# Mutating a minibinder against a SpoIIAA-like protein

The target is a SpoIIAA-like protein from Alkalibacterium.

Target sequence: MIIRTNDLPYVIEVEIDGEITEEDIENFEAYFKQKKESLVNKAKLNLLMEIRSLDYTIDGLIKDIKFDTSHLDDFDKVAMVSDKKWAEIGEKLVKYMPQVEVRQFDPEEKEQAQAWVS

Starting binder: SESAEERRRRGQEAFSRDFLELAERLKRKKEKKKEKKEKKEELSEEEEEEEEEEIEEDLQELQFMGLVRRLVGIKLPGAAEILEVLEAIAQ

The predicted pose of the binder on its target:
Amino acid sequence: MIIRTNDLPYVIEVEIDGEITEEDIENFEAYFKQKKESLVNKAKLNLLMEIRSLDYTIDGLIKDIKFDTSHLDDFDKVAMVSDKKWAEIGEKLVKYMPQVEVRQFDPEEKEQAQAWVS
Amino acid sequence: SESAEERRRRGQEAFSRDFLELAERLKRKKEKKKEKKEKKEELSEEEEEEEEEEIEEDLQELQFMGLVRRLVGIKLPGAAEILEVLEAIAQ
């Protein structure tokens, strides 16, 4: 997982292509905390996730759940950039996050996704 | 009228329920495959590939749900039951 740093105060952008490691999750949490601490007023963050492929072990999921982490429920918008295989699963997630606006973008629409979360 | 916190809690409960159901389905498919192997049941290459594809599809959905939950911060009520099922799958 690659965190794409940017000058946008309210946007976190990640690229997911292959294996998700414990270090990837730790790096995301550290970046999220830094970005949240720099917010003014009660502003929320927006997330852009570009997903090309995903490999996340069952042992990794177990560890993640066992060590309860900071909850990241301060998002307003979540953009998912992926092909239709992942988009179908992403649509299911809308019902779990009624306070978050979720939109799906094709891989060719990444710039449109970046504009929408900005 | 339902408050924003009540909607969030309902979403978290729905996630936990659906995630557990998916994990249980994956566990059952893996157990069924293991039982067929122990009984030395003969499957065609096509049937074996199809069974493995179904397992892989559930695994990929589970991985995706788990990742998004973690990044977005969806709380997981009932985590203990989910962990029991995941630990059984990992064995």

All structures and outcomes here come from computed models of the complex, not from measurements.

## Q to Y at position 60, F to M at position 64

Binder Q60 hydrogen-bonds to target K85, and F64 nestles among target I51, L54, M80, W86, I89, G90 and L93. How does replacing both affect the ranking?

It hardly moves, so the starting design remains the current lead. M64 keeps target I51, L54, M80 and I89, while Y60 meets target L54 and W86, perhaps offsetting the lost ring.

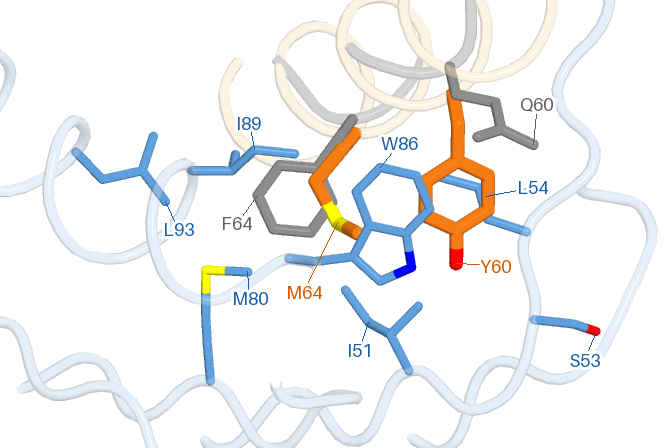
Binder M64 and Y60 near target L54 and W86, with old side chains gray, new ones orange and target residues blue. In every panel, a dashed line is a polar contact in that particular model; only those that persist from model to model count as bonds in the text.

## Q to E at position 12, L to K at position 83

Binder Q12 has no steady partner, and L83 rests on target I62, I65 and K66. What do two new charges do?

The candidate ranks about level and is set aside. E12 grazes target S70, and K83 retains target I62 and I65, suggesting that lysine's hydrocarbon stem can stand in for leucine.

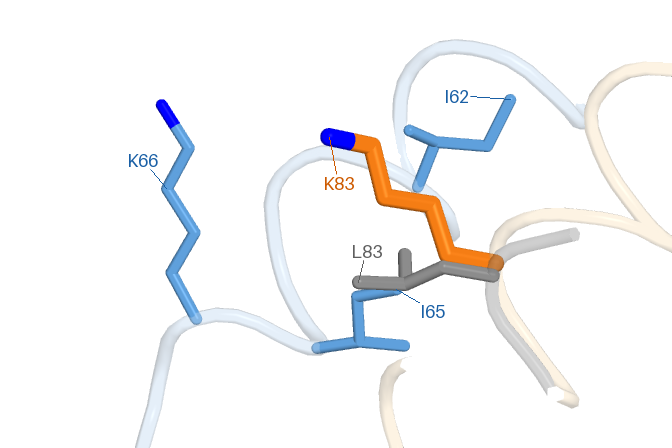
L to K at position 83, beside target I62, I65 and K66.

## G to P at position 11, F to W at position 19

Binder G11 only brushes target K95 and Y96, as F19 does target I65. Does added bulk matter?

The ranking is essentially unchanged, and neither mutation is kept. P11 reaches target Y96 and P98, and W19 target L61 and I65. Losses elsewhere, including binder R7's contact with target P98, may cancel these gains.

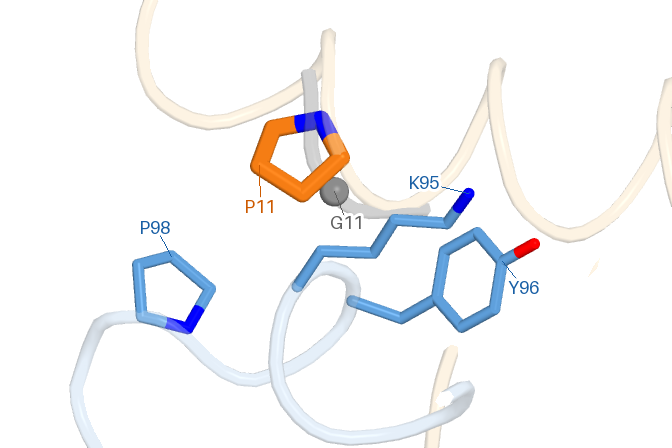
G to P at position 11, near target K95, Y96 and P98.

## Q to L at position 63, V to Y at position 68

Binder Q63 touches target L54 and Y56, hydrogen-bonding to the latter's backbone, while V68 meets target M49 and L93. How do the replacements fare?

This candidate ranks better and becomes the current lead. L63 lies against target Y56, T57, I58 and L61, and Y68 adds target M97. Covering more nonpolar surface plausibly outweighs the lost hydrogen bond, though neither mutation is tested alone.

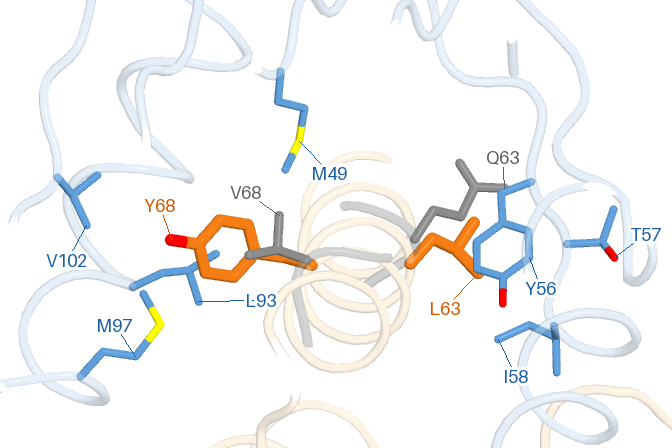
New binder residues L63 and Y68, with target Y56, I58, M49 and M97.

## L to V at position 63, L to R at position 71

Binder L63 spans target Y56, T57, I58 and L61, and L71 sits against target M1, F28 and M49. What follows from shortening one and charging the other?

The result ranks far worse. V63 keeps only target Y56 and L61. R71 retains leucine's neighbors, but holding a charge among these nonpolar groups is probably costly.

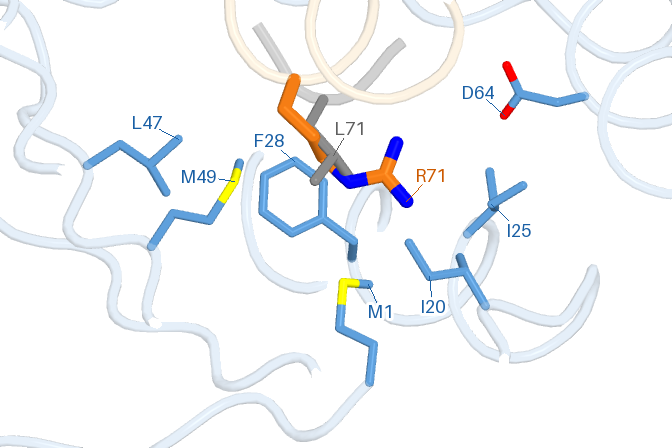
L to R at position 71, among target M1, F28 and M49.

## M to H at position 65, E to T at position 87

Binder M65 leans on target L93, while E87 touches target I62 and forms a salt bridge with target K66. Where does this candidate land?

It ranks worse than the current lead. H65 still meets target L93, but T87 loses the bridge, and binder Y68 parts from target M49 and M97. Either loss could contribute.

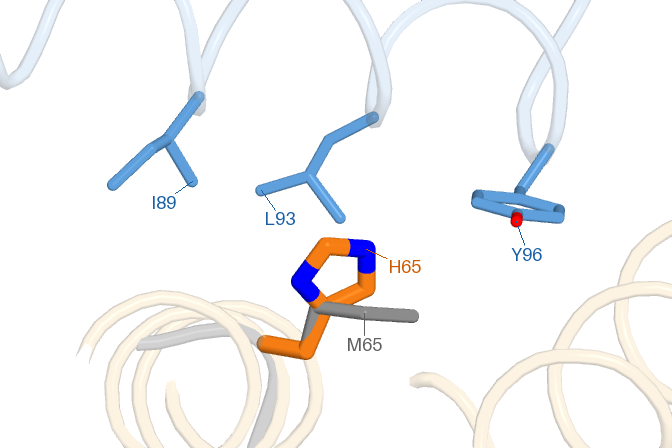
M to H at position 65, near target I89, L93 and Y96.

## V to Y at position 72, L to I at position 76

Binder V72 contacts target F75 and M97, and the loop's L76 contacts target I65. What comes of a large ring and a shifted branch?

Together they rank far worse. I76 keeps its partner, and Y72 adds target L47, M49 and V78. The ring may crowd this site or bury its hydroxyl unpaired, and binder Y68 loses target M49.

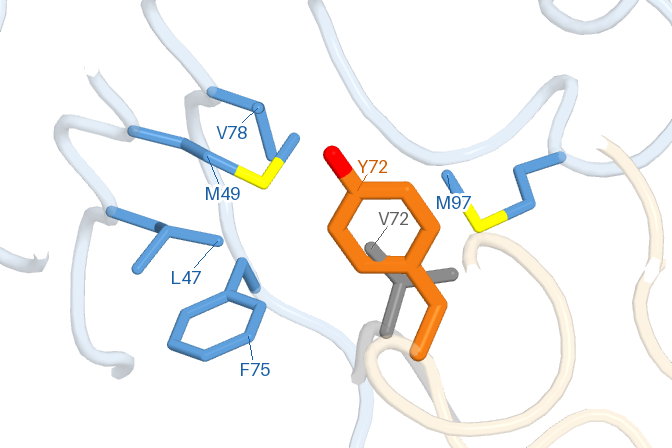
V to Y at position 72, among target L47, F75, V78 and M97.

## F to M at position 15, L to A at position 67

Binder F15 lies against target Y96, and L67 against target I20 and Y56. How does the design respond to smaller residues?

It ranks far worse. M15 holds target Y96, but A67 no longer reaches target I20, probably leaving a cavity. Binder R70 also loses its salt bridges to target E29 and D68.

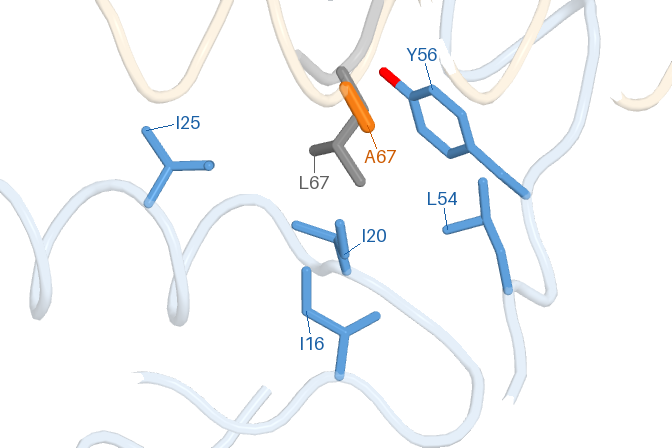
L to A at position 67, near target I20 and Y56.

## F to L at position 64, Y to V at position 68

Binder F64 is surrounded by target I51, L54, M80, W86, I89 and L93, and Y68 by target M49, L93 and M97. What happens without the two rings?

The candidate ranks worse. L64 loses target I51, M80 and L93, and V68 loses target M97, so both seem to underfill this hydrophobic surface.

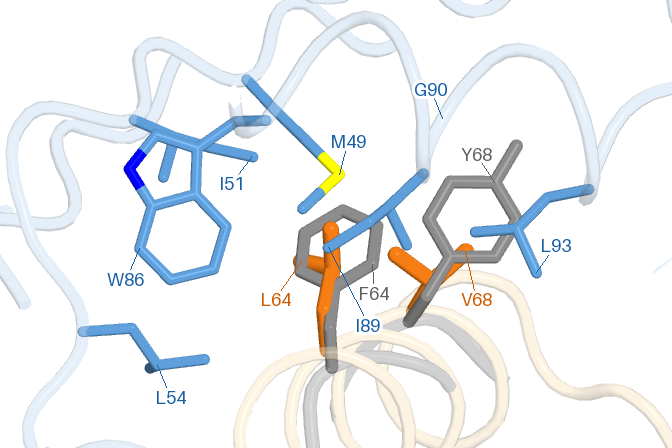
Replacements L64 and V68 on the binder, with target M49, I51, W86 and L93.

## E to K at position 24, M to R at position 65

Binder E24 makes no lasting target contact, and M65 touches target L93. What is the effect of two positive side chains?

The pair ranks better, making this the current lead. R65 stays on target L93 and adds a hydrogen bond to target Y96, while binder F15 gains target L93. That bond is a plausible cause, although K24, still without a partner, could act through overall charge.

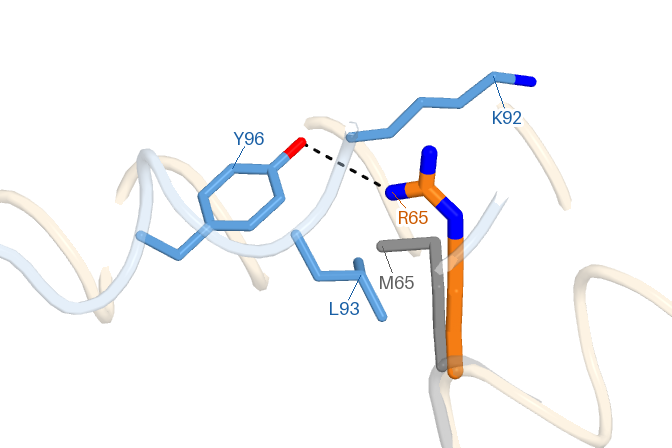
M to R at position 65, beside target K92, L93 and Y96.

## F to Q at position 64, L to M at position 86

Binder F64 fills the pocket around target I51, L54 and M80, and L86 meets target L61 and I62. How do an amide and a flexible chain compare?

They rank far worse. M86 adds target I58 and I65, but Q64 keeps only target W86 and I89. A polar group probably cannot replace the ring in so oily a pocket.

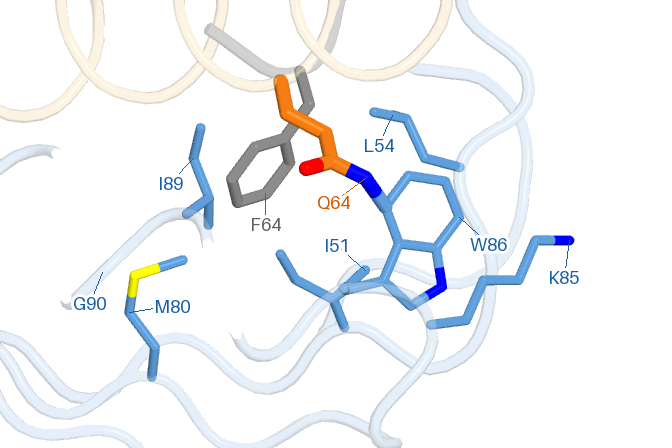
F to Q at position 64, with target I51, M80, W86 and I89.

## F to M at position 15, I to R at position 74

Binder F15 now touches target L93 and Y96, and the loop's I74 touches target M97. Which way does the ranking move, if at all?

This candidate ranks worse. R74 trades target M97 for target L72 and a hydrogen bond to the target's D73 backbone, while M15 loses target L93. The new bond apparently fails to repay the lost nonpolar contact.

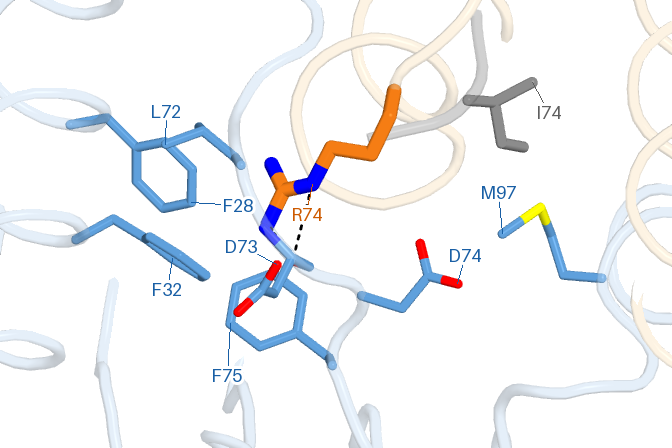
I to R at position 74, near target L72, D73 and M97.

## E to K at position 61, L to N at position 63

Binder E61 touches target I89 and pairs with target K92, while L63 covers target Y56, T57, I58 and L61. What do a reversed charge and an amide bring?

The design ranks far worse. K61 loses the salt bridge and may repel target K92. N63 meets only target L54 and Y56, probably leaving nonpolar surface uncovered.

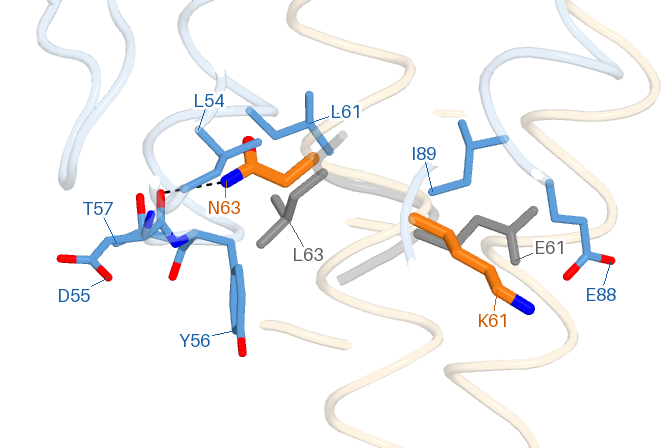
New binder residues N63 and K61, with target L54, Y56 and I89.

## F to V at position 15, L to M at position 67

Binder F15 rests on target L93 and Y96, and L67 on target I20 and Y56. Does it matter which hydrophobic residues sit here?

In this pairing it does: the candidate ranks far worse. V15 and M67 keep the same partners, so their contacts do not explain the drop. Indirect effects are possible, as binder R65 loses its hydrogen bond to target Y96.

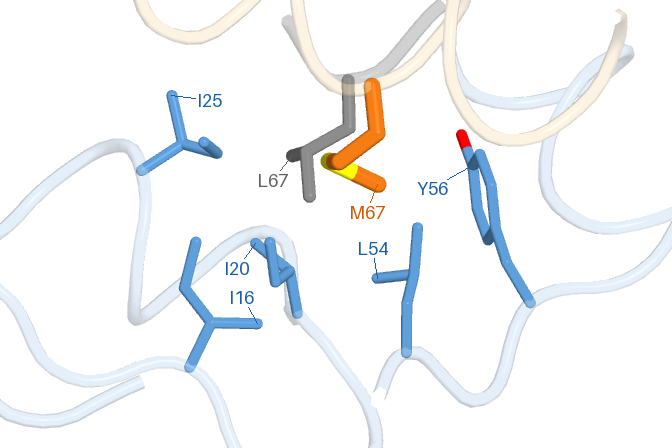
L to M at position 67, beside target I20 and Y56.

## K to L at position 75, L to A at position 86

Binder K75 skims target H71 from the loop, and L86 sits on target L61 and I62. How does this combination place?

It ranks worse. L75 finds target S70, but A86 retains only target I62. Alanine may be too short to cover this patch.

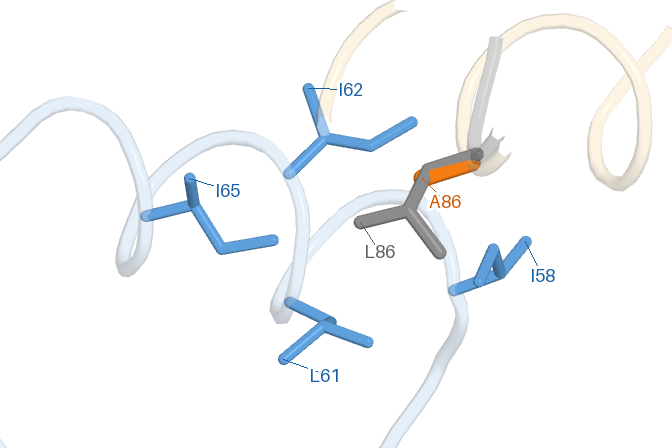
L to A at position 86, facing target L61 and I62.

## R to M at position 65, V to L at position 72

Binder R65 touches target L93 and hydrogen-bonds to target Y96, while V72 meets target M97. What if methionine returns and valine grows?

The outcome is a worse rank. L72 adds target F75, but M65 gives up the hydrogen bond. This fits a useful role for arginine, though crowding at position 72 could also contribute.

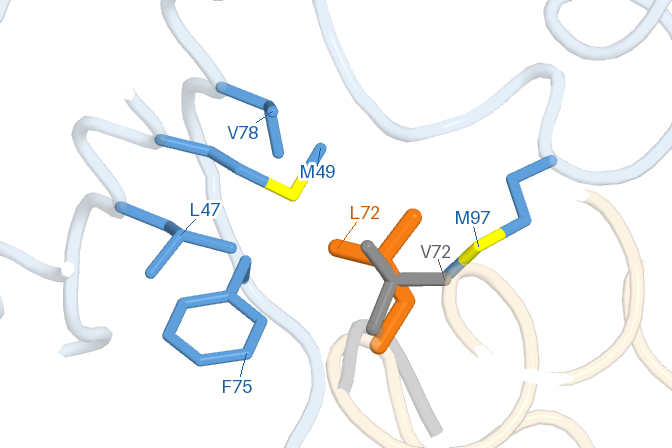
V to L at position 72, near target F75 and M97.

## L to F at position 71, V to M at position 72

Binder L71 contacts target M1, F28 and M49, and V72 contacts target M97. What does enlarging both do?

The candidate ranks worse, even though F71 adds target I16 and I25, and M72 adds target F75 and V78. The bulk may shift the binder, whose R8 and F15 both lose contacts.

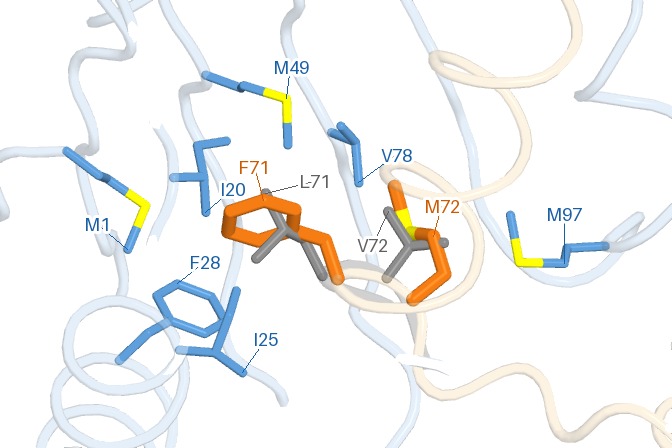
Replacements F71 and M72 on the binder, with target I25, F28, V78 and M97.

## Y to F at position 68, L to W at position 83

Binder Y68 lies on target M49, L93 and M97, and L83 on target I62, I65 and K66. How does dropping a hydroxyl while adding an indole turn out?

This version ranks worse. Both positions keep their partners, and F68 adds target M80, so local contacts offer no explanation. Binder R69's lost salt bridge to target D64 may play a part.

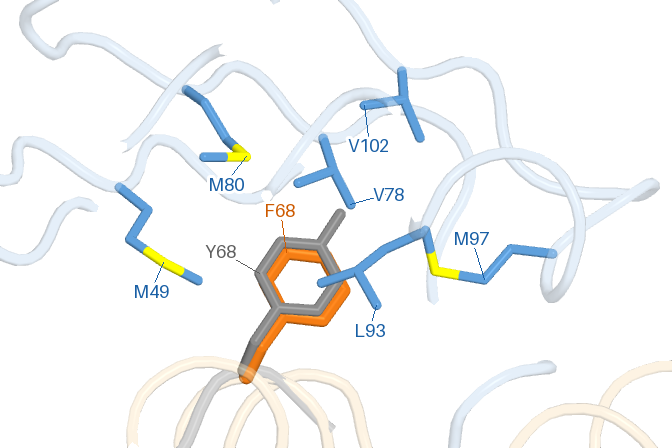
Y to F at position 68, among target M49, M80, L93 and M97.

## G to Q at position 66, R to K at position 70

Binder G66 scarcely reaches target L61. Binder R70 touches target I25, bridges to target E29, D64 and D68, and hydrogen-bonds to target S70. How do glutamine and lysine perform?

They rank worse. Q66 meets target L61 and hydrogen-bonds to target D64, but K70 keeps only target I25 and D64. Lysine's single amine probably cannot serve as many partners as arginine's broad guanidinium group.

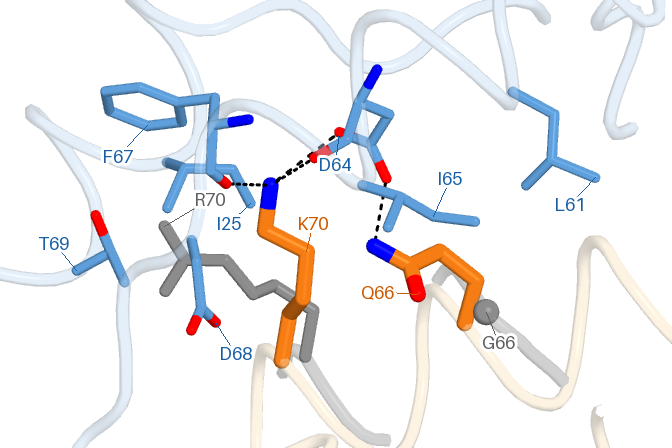
New binder residues K70 and Q66, with target I25, L61, D64 and D68.

## What this target wants from a binder

The best design overall ranks far better than the start. It carries E to K at position 24, Q to L at position 63, M to R at position 65 and V to Y at position 68.

Final binder: SESAEERRRRGQEAFSRDFLELAKRLKRKKEKKKEKKEKKEELSEEEEEEEEEEIEEDLQELLFRGLYRRLVGIKLPGAAEILEVLEAIAQ

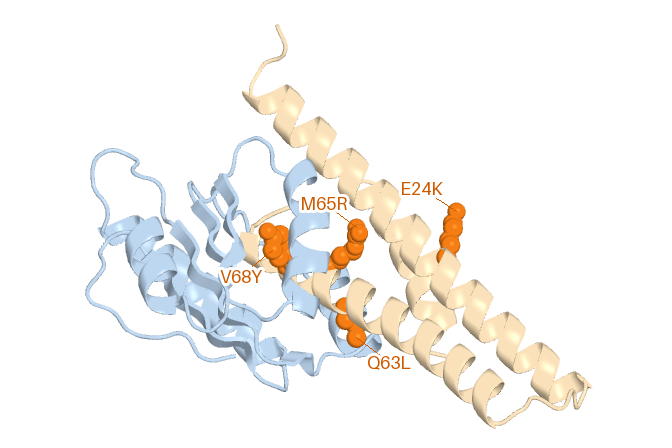
The final complex, with the target pale blue, the binder pale orange and mutated side chains as orange spheres.

The predictions favor a hydrophobic face on the binder's second helix, although paired mutations leave individual contributions uncertain. That means leucine at 63 along target Y56 and I58, a large nonpolar residue at 64 reaching target I51 and M80, leucines at 67 and 71, tyrosine at 68 reaching target M97, and a compact valine at 72. Binder F15, I74 and L86 extend this surface.

Around it, the models favor matched polar partners: an acid at 61 for target K92, arginine at 65 for target Y96, arginine at 70 for target E29, D64 and D68, and possibly an acid at 87 for target K66.

They disfavor candidates with polar residues at 63 or 64, a charge at 71, alanine at 67 or 86, or extra bulk at 71 and 72. For predicted binding, a side chain's fit appears to matter more than how many neighbors it touches.